Biochemist: The target is a bacterial KTSC domain-containing protein, and the site mixes acidic, basic and hydrophobic side chains across strands and loops. How does an antibody Fv cover the greasy parts while satisfying the charges beside them?

The target sequence is: MEQYANLNGHSGVMRYEISEDAIEIIFNDRSTYLYNAEKPGVKAVAEMQRLARIGMGLETYIQRHVRSDYFRKIR

The starting design, numbered sequentially along each chain, is: VH: EVQLVQSGAEVKKPGESLKISCKGSGYTLTTVAFGWVRQMPGKGLEWMGDIYLRFSLKYYSEKFKVQVTISADKSISTAYLQWSSLKASDTAMYYCARLVLKRGHALDYWGQGTLVTVSS VL: DIVMTQTPLSLSVTPGQPASISCRSSQSLLDDGGKNKLHWYLQKPGQSPQLLIYEASNRFEGVPDRFSGSGSGTDFTLKISRVEAEDVGVYYCMQSLDVPLTFGQGTKVEIK

Computed backbone of the complex, before any changes:
Amino acid sequence: MEQYANLNGHSGVMRYEISEDAIEIIFNDRSTYLYNAEKPGVKAVAEMQRLARIGMGLETYIQRHVRSDYFRKIR
Amino acid sequence: EVQLVQSGAEVKKPGESLKISCKGSGYTLTTVAFGWVRQMPGKGLEWMGDIYLRFSLKYYSEKFKVQVTISADKSISTAYLQWSSLKASDTAMYYCARLVLKRGHALDYWGQGTLVTVSS
Amino acid sequence: DIVMTQTPLSLSVTPGQPASISCRSSQSLLDDGGKNKLHWYLQKPGQSPQLLIYEASNRFEGVPDRFSGSGSGTDFTLKISRVEAEDVGVYYCMQSLDVPLTFGQGTKVEIK
């Protein structure tokens, strides 16, 4: 798990783990979601991975373009 | 015809290591997981953890996270369950099963089970 | 952890009569997409478990239509409209909403 930089300082994203065509995200309320090539899809996951590495814009992207289209809720 | 074929029954002594396997066949979906389920003699079912071969992602029940290692070899569609040091309390039936998104992450197809007996 | 509670734990049924098994979860199993992450399994004597019902109410392939599931949120029911001898075994509910995945204690169904 990598620490999300949270460069804006207001994101609810805490940590993330990137793997091939997938990203797992832990939010500040401890909820954890897996996103992958099946849900929300390859293009969305690639953008989420890019934003996670940048440390800004990930939660906004999820709220606008992914919403509840996660592959698996972990917690 | 989806099939999960598990390795054969094992008789072991406390302190020995063990690695059992589950090989999947008959499907082309790459986003399924192999789950491991324990059933102690005369008891119910306990999910131990699962692994997504394509993503190299795995999840454990906290109860089992220290006791076992789940791994996979995606080139042969095989998942593994491994102990470094068996205990008598590890005596149980171990099932693998397929975890599938399109069925709400149900365990839809199950292996035949691997009986592990650990006795002094 | 989500606790799954089944009732009854044991059920003795006259052949041809209906049976009903209840499963209650410690929290709602309804996901963000409106799907109940609750599944039913049967383990016949000496066999591996088999999926009967997924997402509360959908029959899995090859499952006879005498099996039906209902409920939402925290309260779920499996019904067998006419119990047959081949229906004996232990029935489990399981939730897949959260890790760890958790099973109910099981309901043993037998013919009297």

Structural biologist: Every structure and every shift in binding we discuss is computed rather than measured.

Biochemist: Light-chain Leu97 only grazes target Lys73. Is binding better with alanine in its place, or not?

Structural biologist: Not better; it's predicted to be about unchanged. Alanine also just brushes the lysine, suggesting this side chain matters little. Leucine stays.

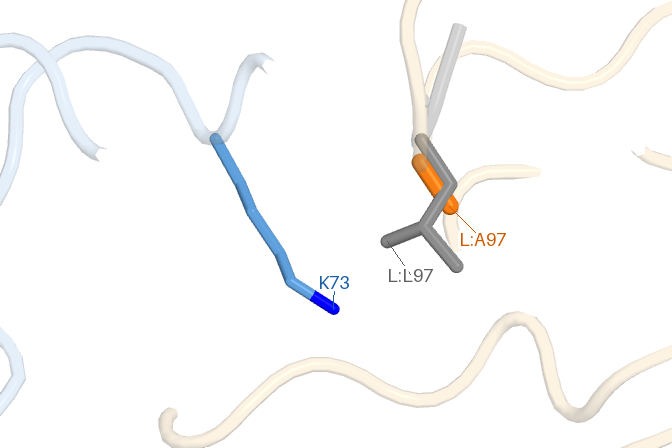
Alanine (orange) in place of light-chain Leu97 (gray), with target Lys73 (blue). Here and below, any dashes link polar atoms that lie close in one sampled model; the discussion ignores those that don't recur across predictions.

Biochemist: Light-chain Asp98 forms a salt bridge with target Lys73 and rests against Arg75. With tyrosine in its place, is binding stronger or weaker?

Structural biologist: Weaker, by prediction, so aspartate stays. No reliable bound structure emerges to explain why, though the ring may be too bulky.

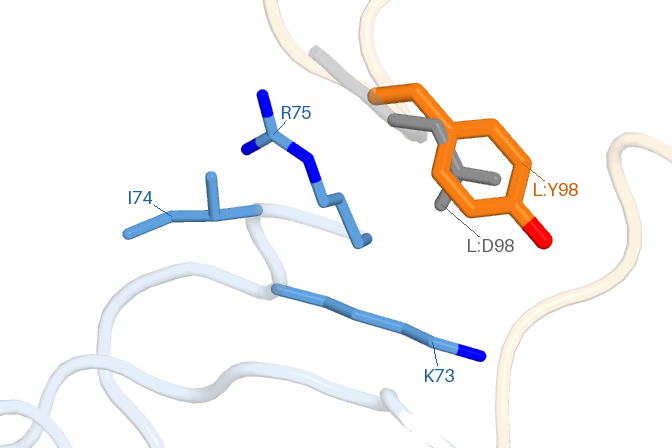
Tyrosine in place of light-chain Asp98, with target Lys73, Ile74 and Arg75.

Biochemist: Heavy-chain Thr31 hydrogen-bonds to target Glu38 and touches both it and Phe71. What's the verdict on histidine in its place?

Structural biologist: Unfavourable, with weaker predicted binding. This candidate's placement is uncertain, so I can't say which contacts survive.

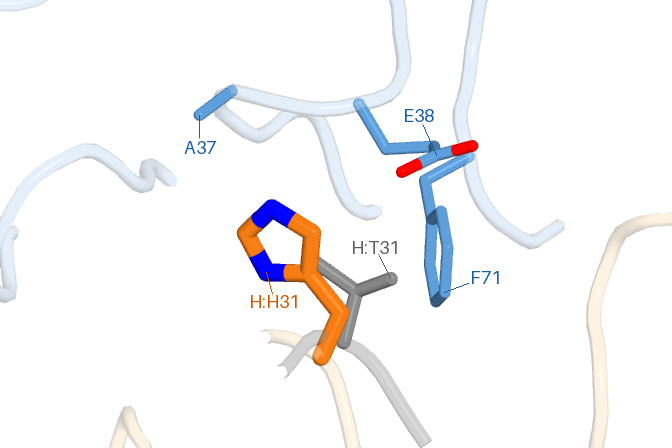
Histidine in place of heavy-chain Thr31, with target Ala37, Glu38 and Phe71.

Biochemist: Should proline in place of that same threonine count as a gain in binding?

Structural biologist: No, it's expected to lose binding. There's no dependable structure, but proline lacks the hydroxyl and restricts the backbone, and either could hurt.

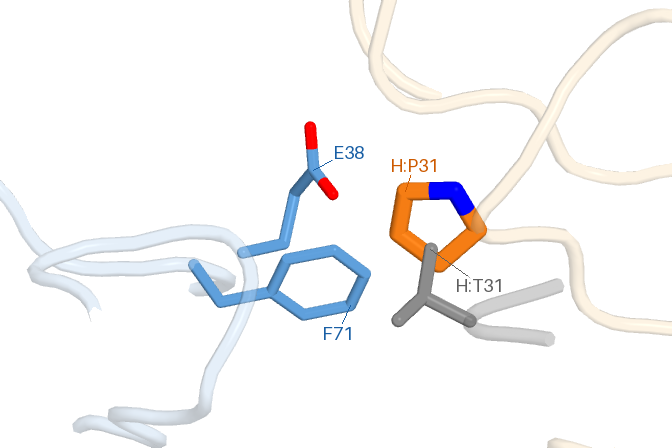
Proline in place of heavy-chain Thr31, with target Glu38 and Phe71.

Biochemist: Is binding better with tyrosine in place of heavy-chain Thr31, or not?

Structural biologist: Far better in the prediction, making this the best design so far. Tyrosine still touches target Glu38 and Phe71, reaches Asp21, Asn36 and Ala37, and hydrogen-bonds to Asp21 instead of Glu38. Its ring probably fills space while carrying a hydroxyl to a more distant carboxylate. Contacts elsewhere shift too, with heavy-chain Leu99 now meeting target Arg72.

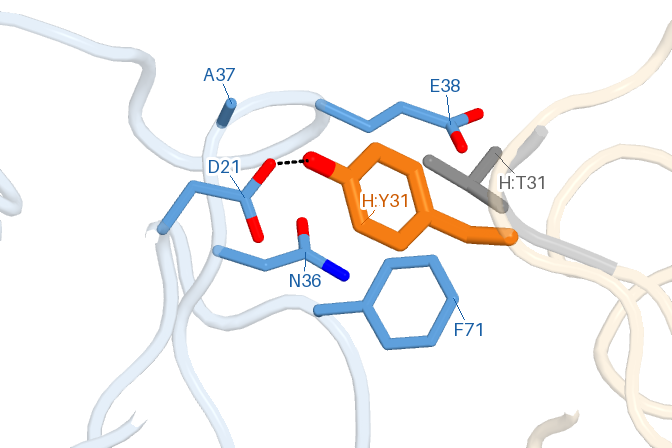
Tyrosine in place of heavy-chain Thr31, with target Asp21, Asn36, Glu38 and Phe71.

Biochemist: Heavy-chain Asp50 makes a salt bridge with target Arg72. With tryptophan in its place, stronger or weaker?

Structural biologist: Much weaker, as modelled, and without a trustworthy structure. I suspect it both crowds the arginine and deprives it of a countercharge.

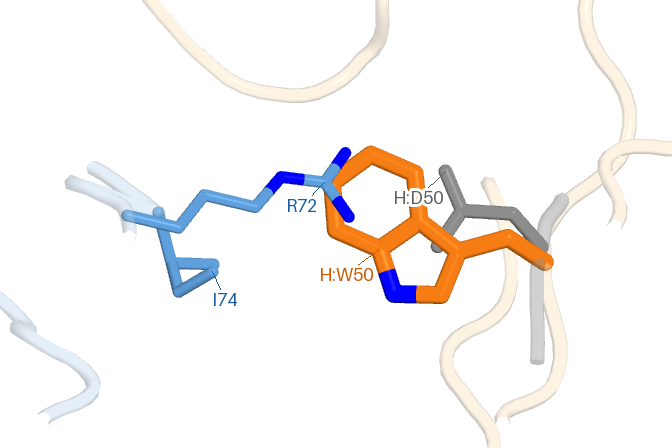
Tryptophan in place of heavy-chain Asp50, overlaid on the earlier design's pose, with target Arg72 and Ile74.

Biochemist: Heavy-chain Tyr59 lies against target Glu24 and Ile74, hydrogen-bonding to the glutamate. What's the verdict on arginine in its place?

Structural biologist: Unfavourable, with far weaker computed binding. The geometry is unresolved. Arginine could pair with glutamate in principle, but may be a poor substitute for a ring against isoleucine.

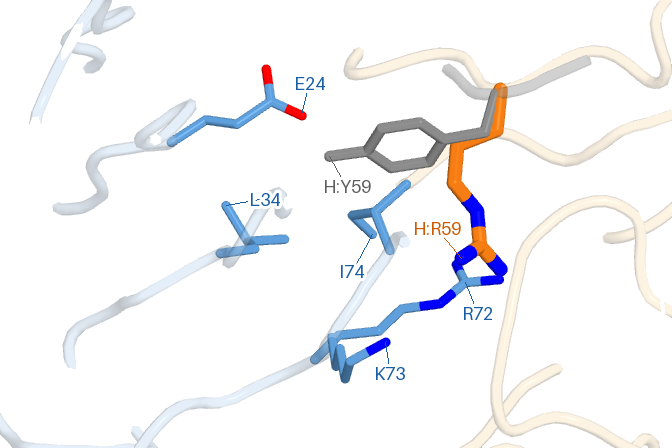
Arginine in place of heavy-chain Tyr59, overlaid on the earlier design's pose, with target Glu24 and Ile74.

Biochemist: Heavy-chain Leu57 touches target Leu34. Should arginine in its place be considered a gain?

Structural biologist: Yes, it gains predicted binding, and the change carries forward. Arginine gives up target Leu34 to lie against Glu17 and form a salt bridge with Glu24. Its reach and charge both plausibly suit these acidic strands.

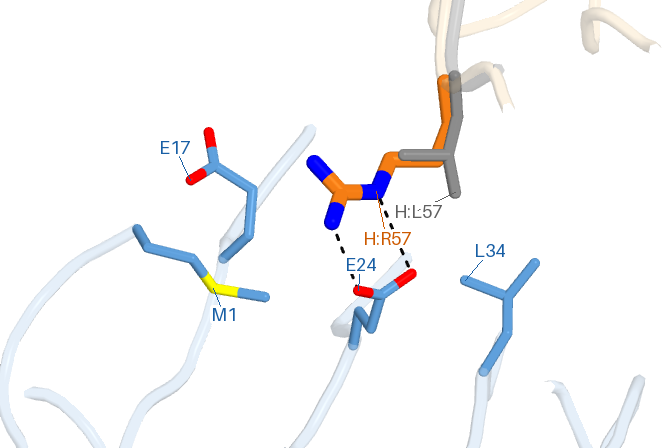
Arginine in place of heavy-chain Leu57, with target Glu17, Glu24 and Leu34.

Biochemist: Heavy-chain Tyr52 nestles against target Leu34, Phe71 and Arg72, with a hydrogen bond to the arginine. Is binding better with tryptophan in its place?

Structural biologist: No, it's predicted to be far worse. The new contacts can't be assigned, but tryptophan is wider and lacks the hydroxyl, so being aromatic apparently isn't enough.

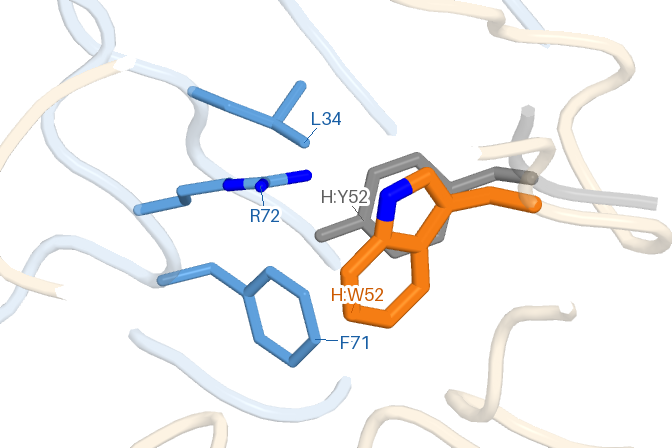
Tryptophan in place of heavy-chain Tyr52, with target Leu34, Phe71 and Arg72.

Biochemist: Heavy-chain Tyr31 stretches from target Phe71 to Asp21. With leucine in its place, stronger or weaker?

Structural biologist: Much weaker, by prediction. Leucine keeps target Glu38 and Phe71 but loses Asn36, Ala37 and Asp21, hydrogen bond included. Hydrophobic bulk seems unable to replace tyrosine's length and polar tip.

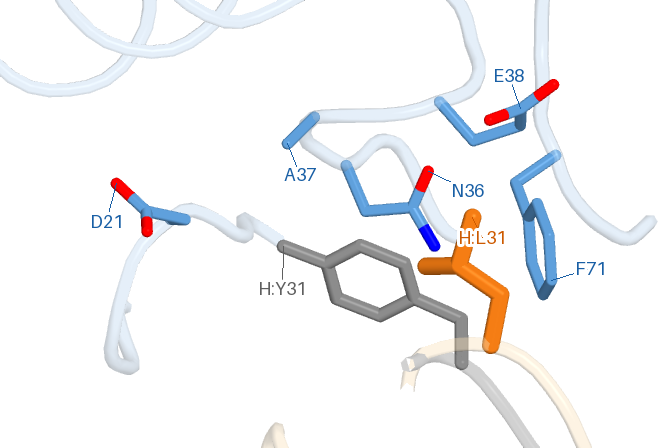
Leucine in place of heavy-chain Tyr31, with target Asp21, Asn36, Glu38 and Phe71.

Biochemist: Heavy-chain His105 hydrogen-bonds to the backbone of target Phe71 and contacts that residue and Arg72. What's the verdict on glutamate in its place?

Structural biologist: Unfavourable: modelled binding drops sharply, with no convincing arrangement to inspect. An acid near arginine sounds attractive, but glutamate has no ring and normally can't donate a side-chain hydrogen bond, which may matter more.

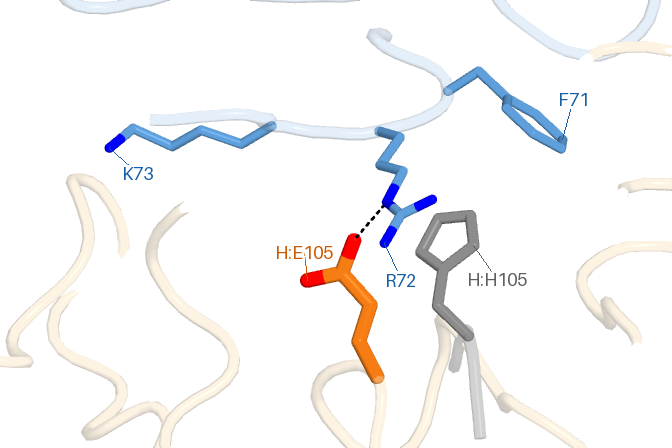
Glutamate in place of heavy-chain His105, with target Phe71, Arg72 and Lys73.

Biochemist: Light-chain Val99 sits against target Ile74, their backbones hydrogen-bonded, and has another backbone hydrogen bond to target Arg75. Is phenylalanine in its place a gain?

Structural biologist: No, a large loss is predicted. Both interactions with target Ile74 persist, while the Arg75 bond disappears. That hardly explains so large a drop; perhaps the ring strains the fit.

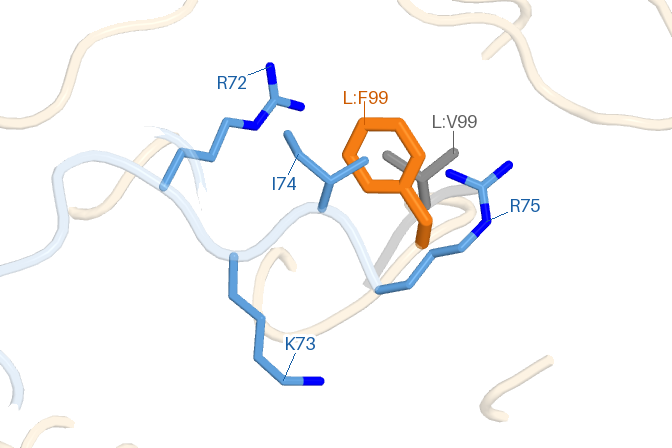
Phenylalanine in place of light-chain Val99, with target Ile74 and Arg75.

Biochemist: Is binding better with proline in place of heavy-chain Asp50, the partner of target Arg72?

Structural biologist: No, it's computed to be far worse, and the complex is ill-defined. Proline may distort the backbone, but like tryptophan it removes the charge, pointing to the salt bridge as the shared loss.

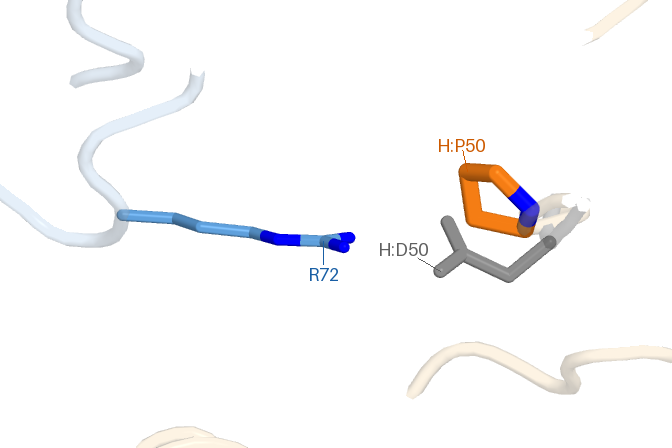
Proline in place of heavy-chain Asp50, overlaid on the earlier design's pose, with target Arg72.

Biochemist: Take serine in place of light-chain Asp98, which pairs with target Lys73 and touches Arg75. Stronger or weaker?

Structural biologist: Neither; about equal in the prediction, so aspartate stays. Serine merely skims target Lys73, Ile74 and Arg75. This salt bridge looks dispensable, so tyrosine's earlier penalty more likely reflects size than lost charge.

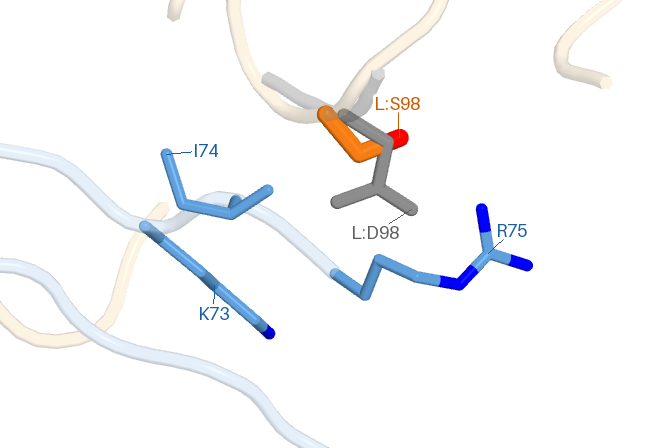
Serine in place of light-chain Asp98, with target Lys73, Ile74 and Arg75.

Biochemist: Heavy-chain Arg54 forms salt bridges with target Glu20 and Asp21. What's the verdict on lysine in its place?

Structural biologist: Neutral. Predicted binding barely moves, and arginine stays. Lysine makes the same bridges, so either positive side chain seems to serve.

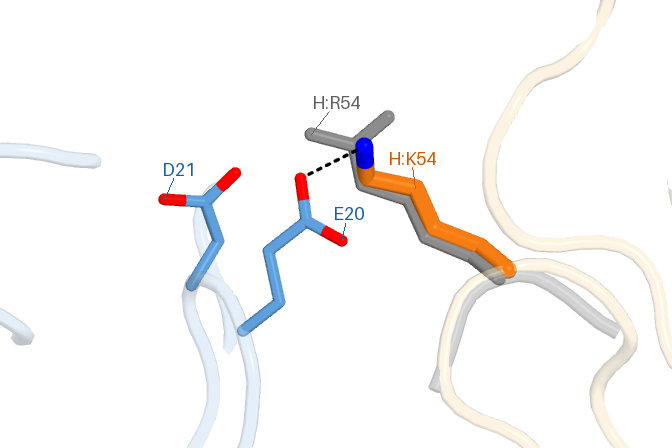
Lysine in place of heavy-chain Arg54, with target Glu20 and Asp21.

Biochemist: Heavy-chain Arg57 contacts target Glu17 and pairs with Glu24. Should phenylalanine in its place count as a gain?

Structural biologist: Yes, it gains modelled binding and becomes the best design so far. The salt bridge goes, but the ring covers target Glu17, Ser19, Ala22, Ile23, Glu24 and Leu34. Among nearby shifts, heavy-chain Ser56 gains a backbone hydrogen bond to target Ser19, while heavy-chain Arg54 loses its bridge to target Glu20. A flat ring probably covers these strands better than leucine or arginine, outweighing the charge pairing.

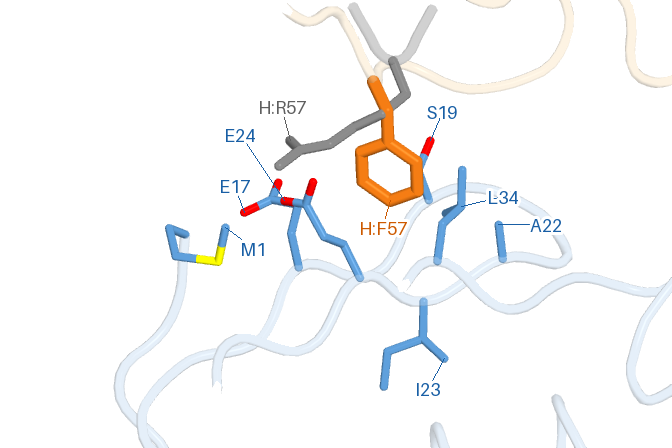
Phenylalanine in place of heavy-chain Arg57, with target Glu17, Ser19, Ala22, Ile23, Glu24 and Leu34.

Biochemist: Heavy-chain Leu101 leans on target Glu38, Lys39 and Phe71. Is binding better with tyrosine in its place, or not?

Structural biologist: Not better; it's expected to be about the same, so leucine stays. Tyrosine keeps target Lys39 and Phe71 but drops Glu38, apparently finding no use for its extra size.

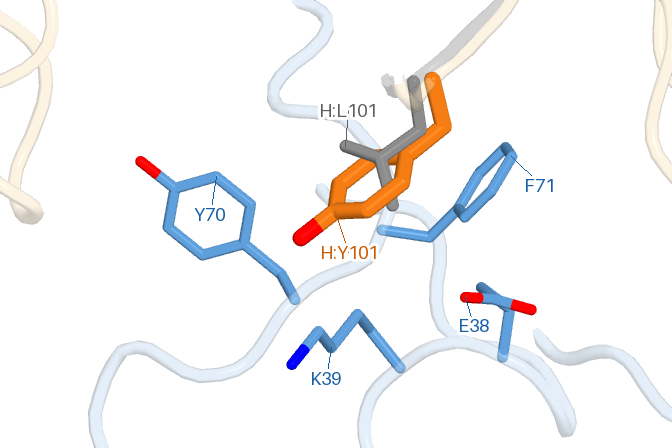
Tyrosine in place of heavy-chain Leu101, with target Glu38, Lys39 and Phe71.

Biochemist: Which candidate is best overall?

Structural biologist: The one with tyrosine in place of heavy-chain Thr31 and phenylalanine in place of heavy-chain Leu57. It's predicted to bind far better than the start, with a confidently modelled interface.

Its sequence is: VH: EVQLVQSGAEVKKPGESLKISCKGSGYTLTYVAFGWVRQMPGKGLEWMGDIYLRFSFKYYSEKFKVQVTISADKSISTAYLQWSSLKASDTAMYYCARLVLKRGHALDYWGQGTLVTVSS VL: DIVMTQTPLSLSVTPGQPASISCRSSQSLLDDGGKNKLHWYLQKPGQSPQLLIYEASNRFEGVPDRFSGSGSGTDFTLKISRVEAEDVGVYYCMQSLDVPLTFGQGTKVEIK

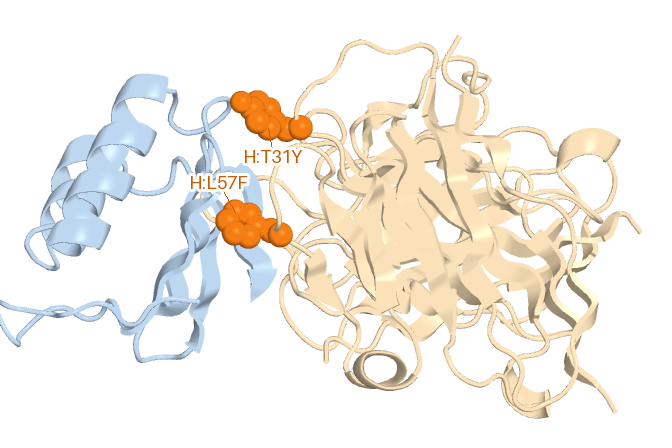
The whole final complex, with the target pale blue, the binder pale orange and side chains that differ from the start as orange spheres.

Biochemist: So what does this target want from a binder?

Structural biologist: The predictions favour rings matched to their surroundings: heavy-chain Tyr31 reaching target Asp21, and heavy-chain Phe57 lying across the strands. Around target Phe71 and Arg72, they favour acidic heavy-chain Asp50 and the hydrogen-bonding rings of heavy-chain Tyr52 and His105. Against target Ile74, they favour heavy-chain Tyr59 and compact light-chain Val99.

They tolerate lysine at heavy-chain 54, tyrosine at heavy-chain 101, and small residues at light-chain 97 and 98. They argue against histidine, proline or leucine at heavy-chain 31, losing the acid at heavy-chain 50, and tryptophan at heavy-chain 52. They also disfavour big rings at light-chain 98 or 99, and trading the rings at heavy-chain 59 or 105 for a charge simply because the opposite charge lies nearby.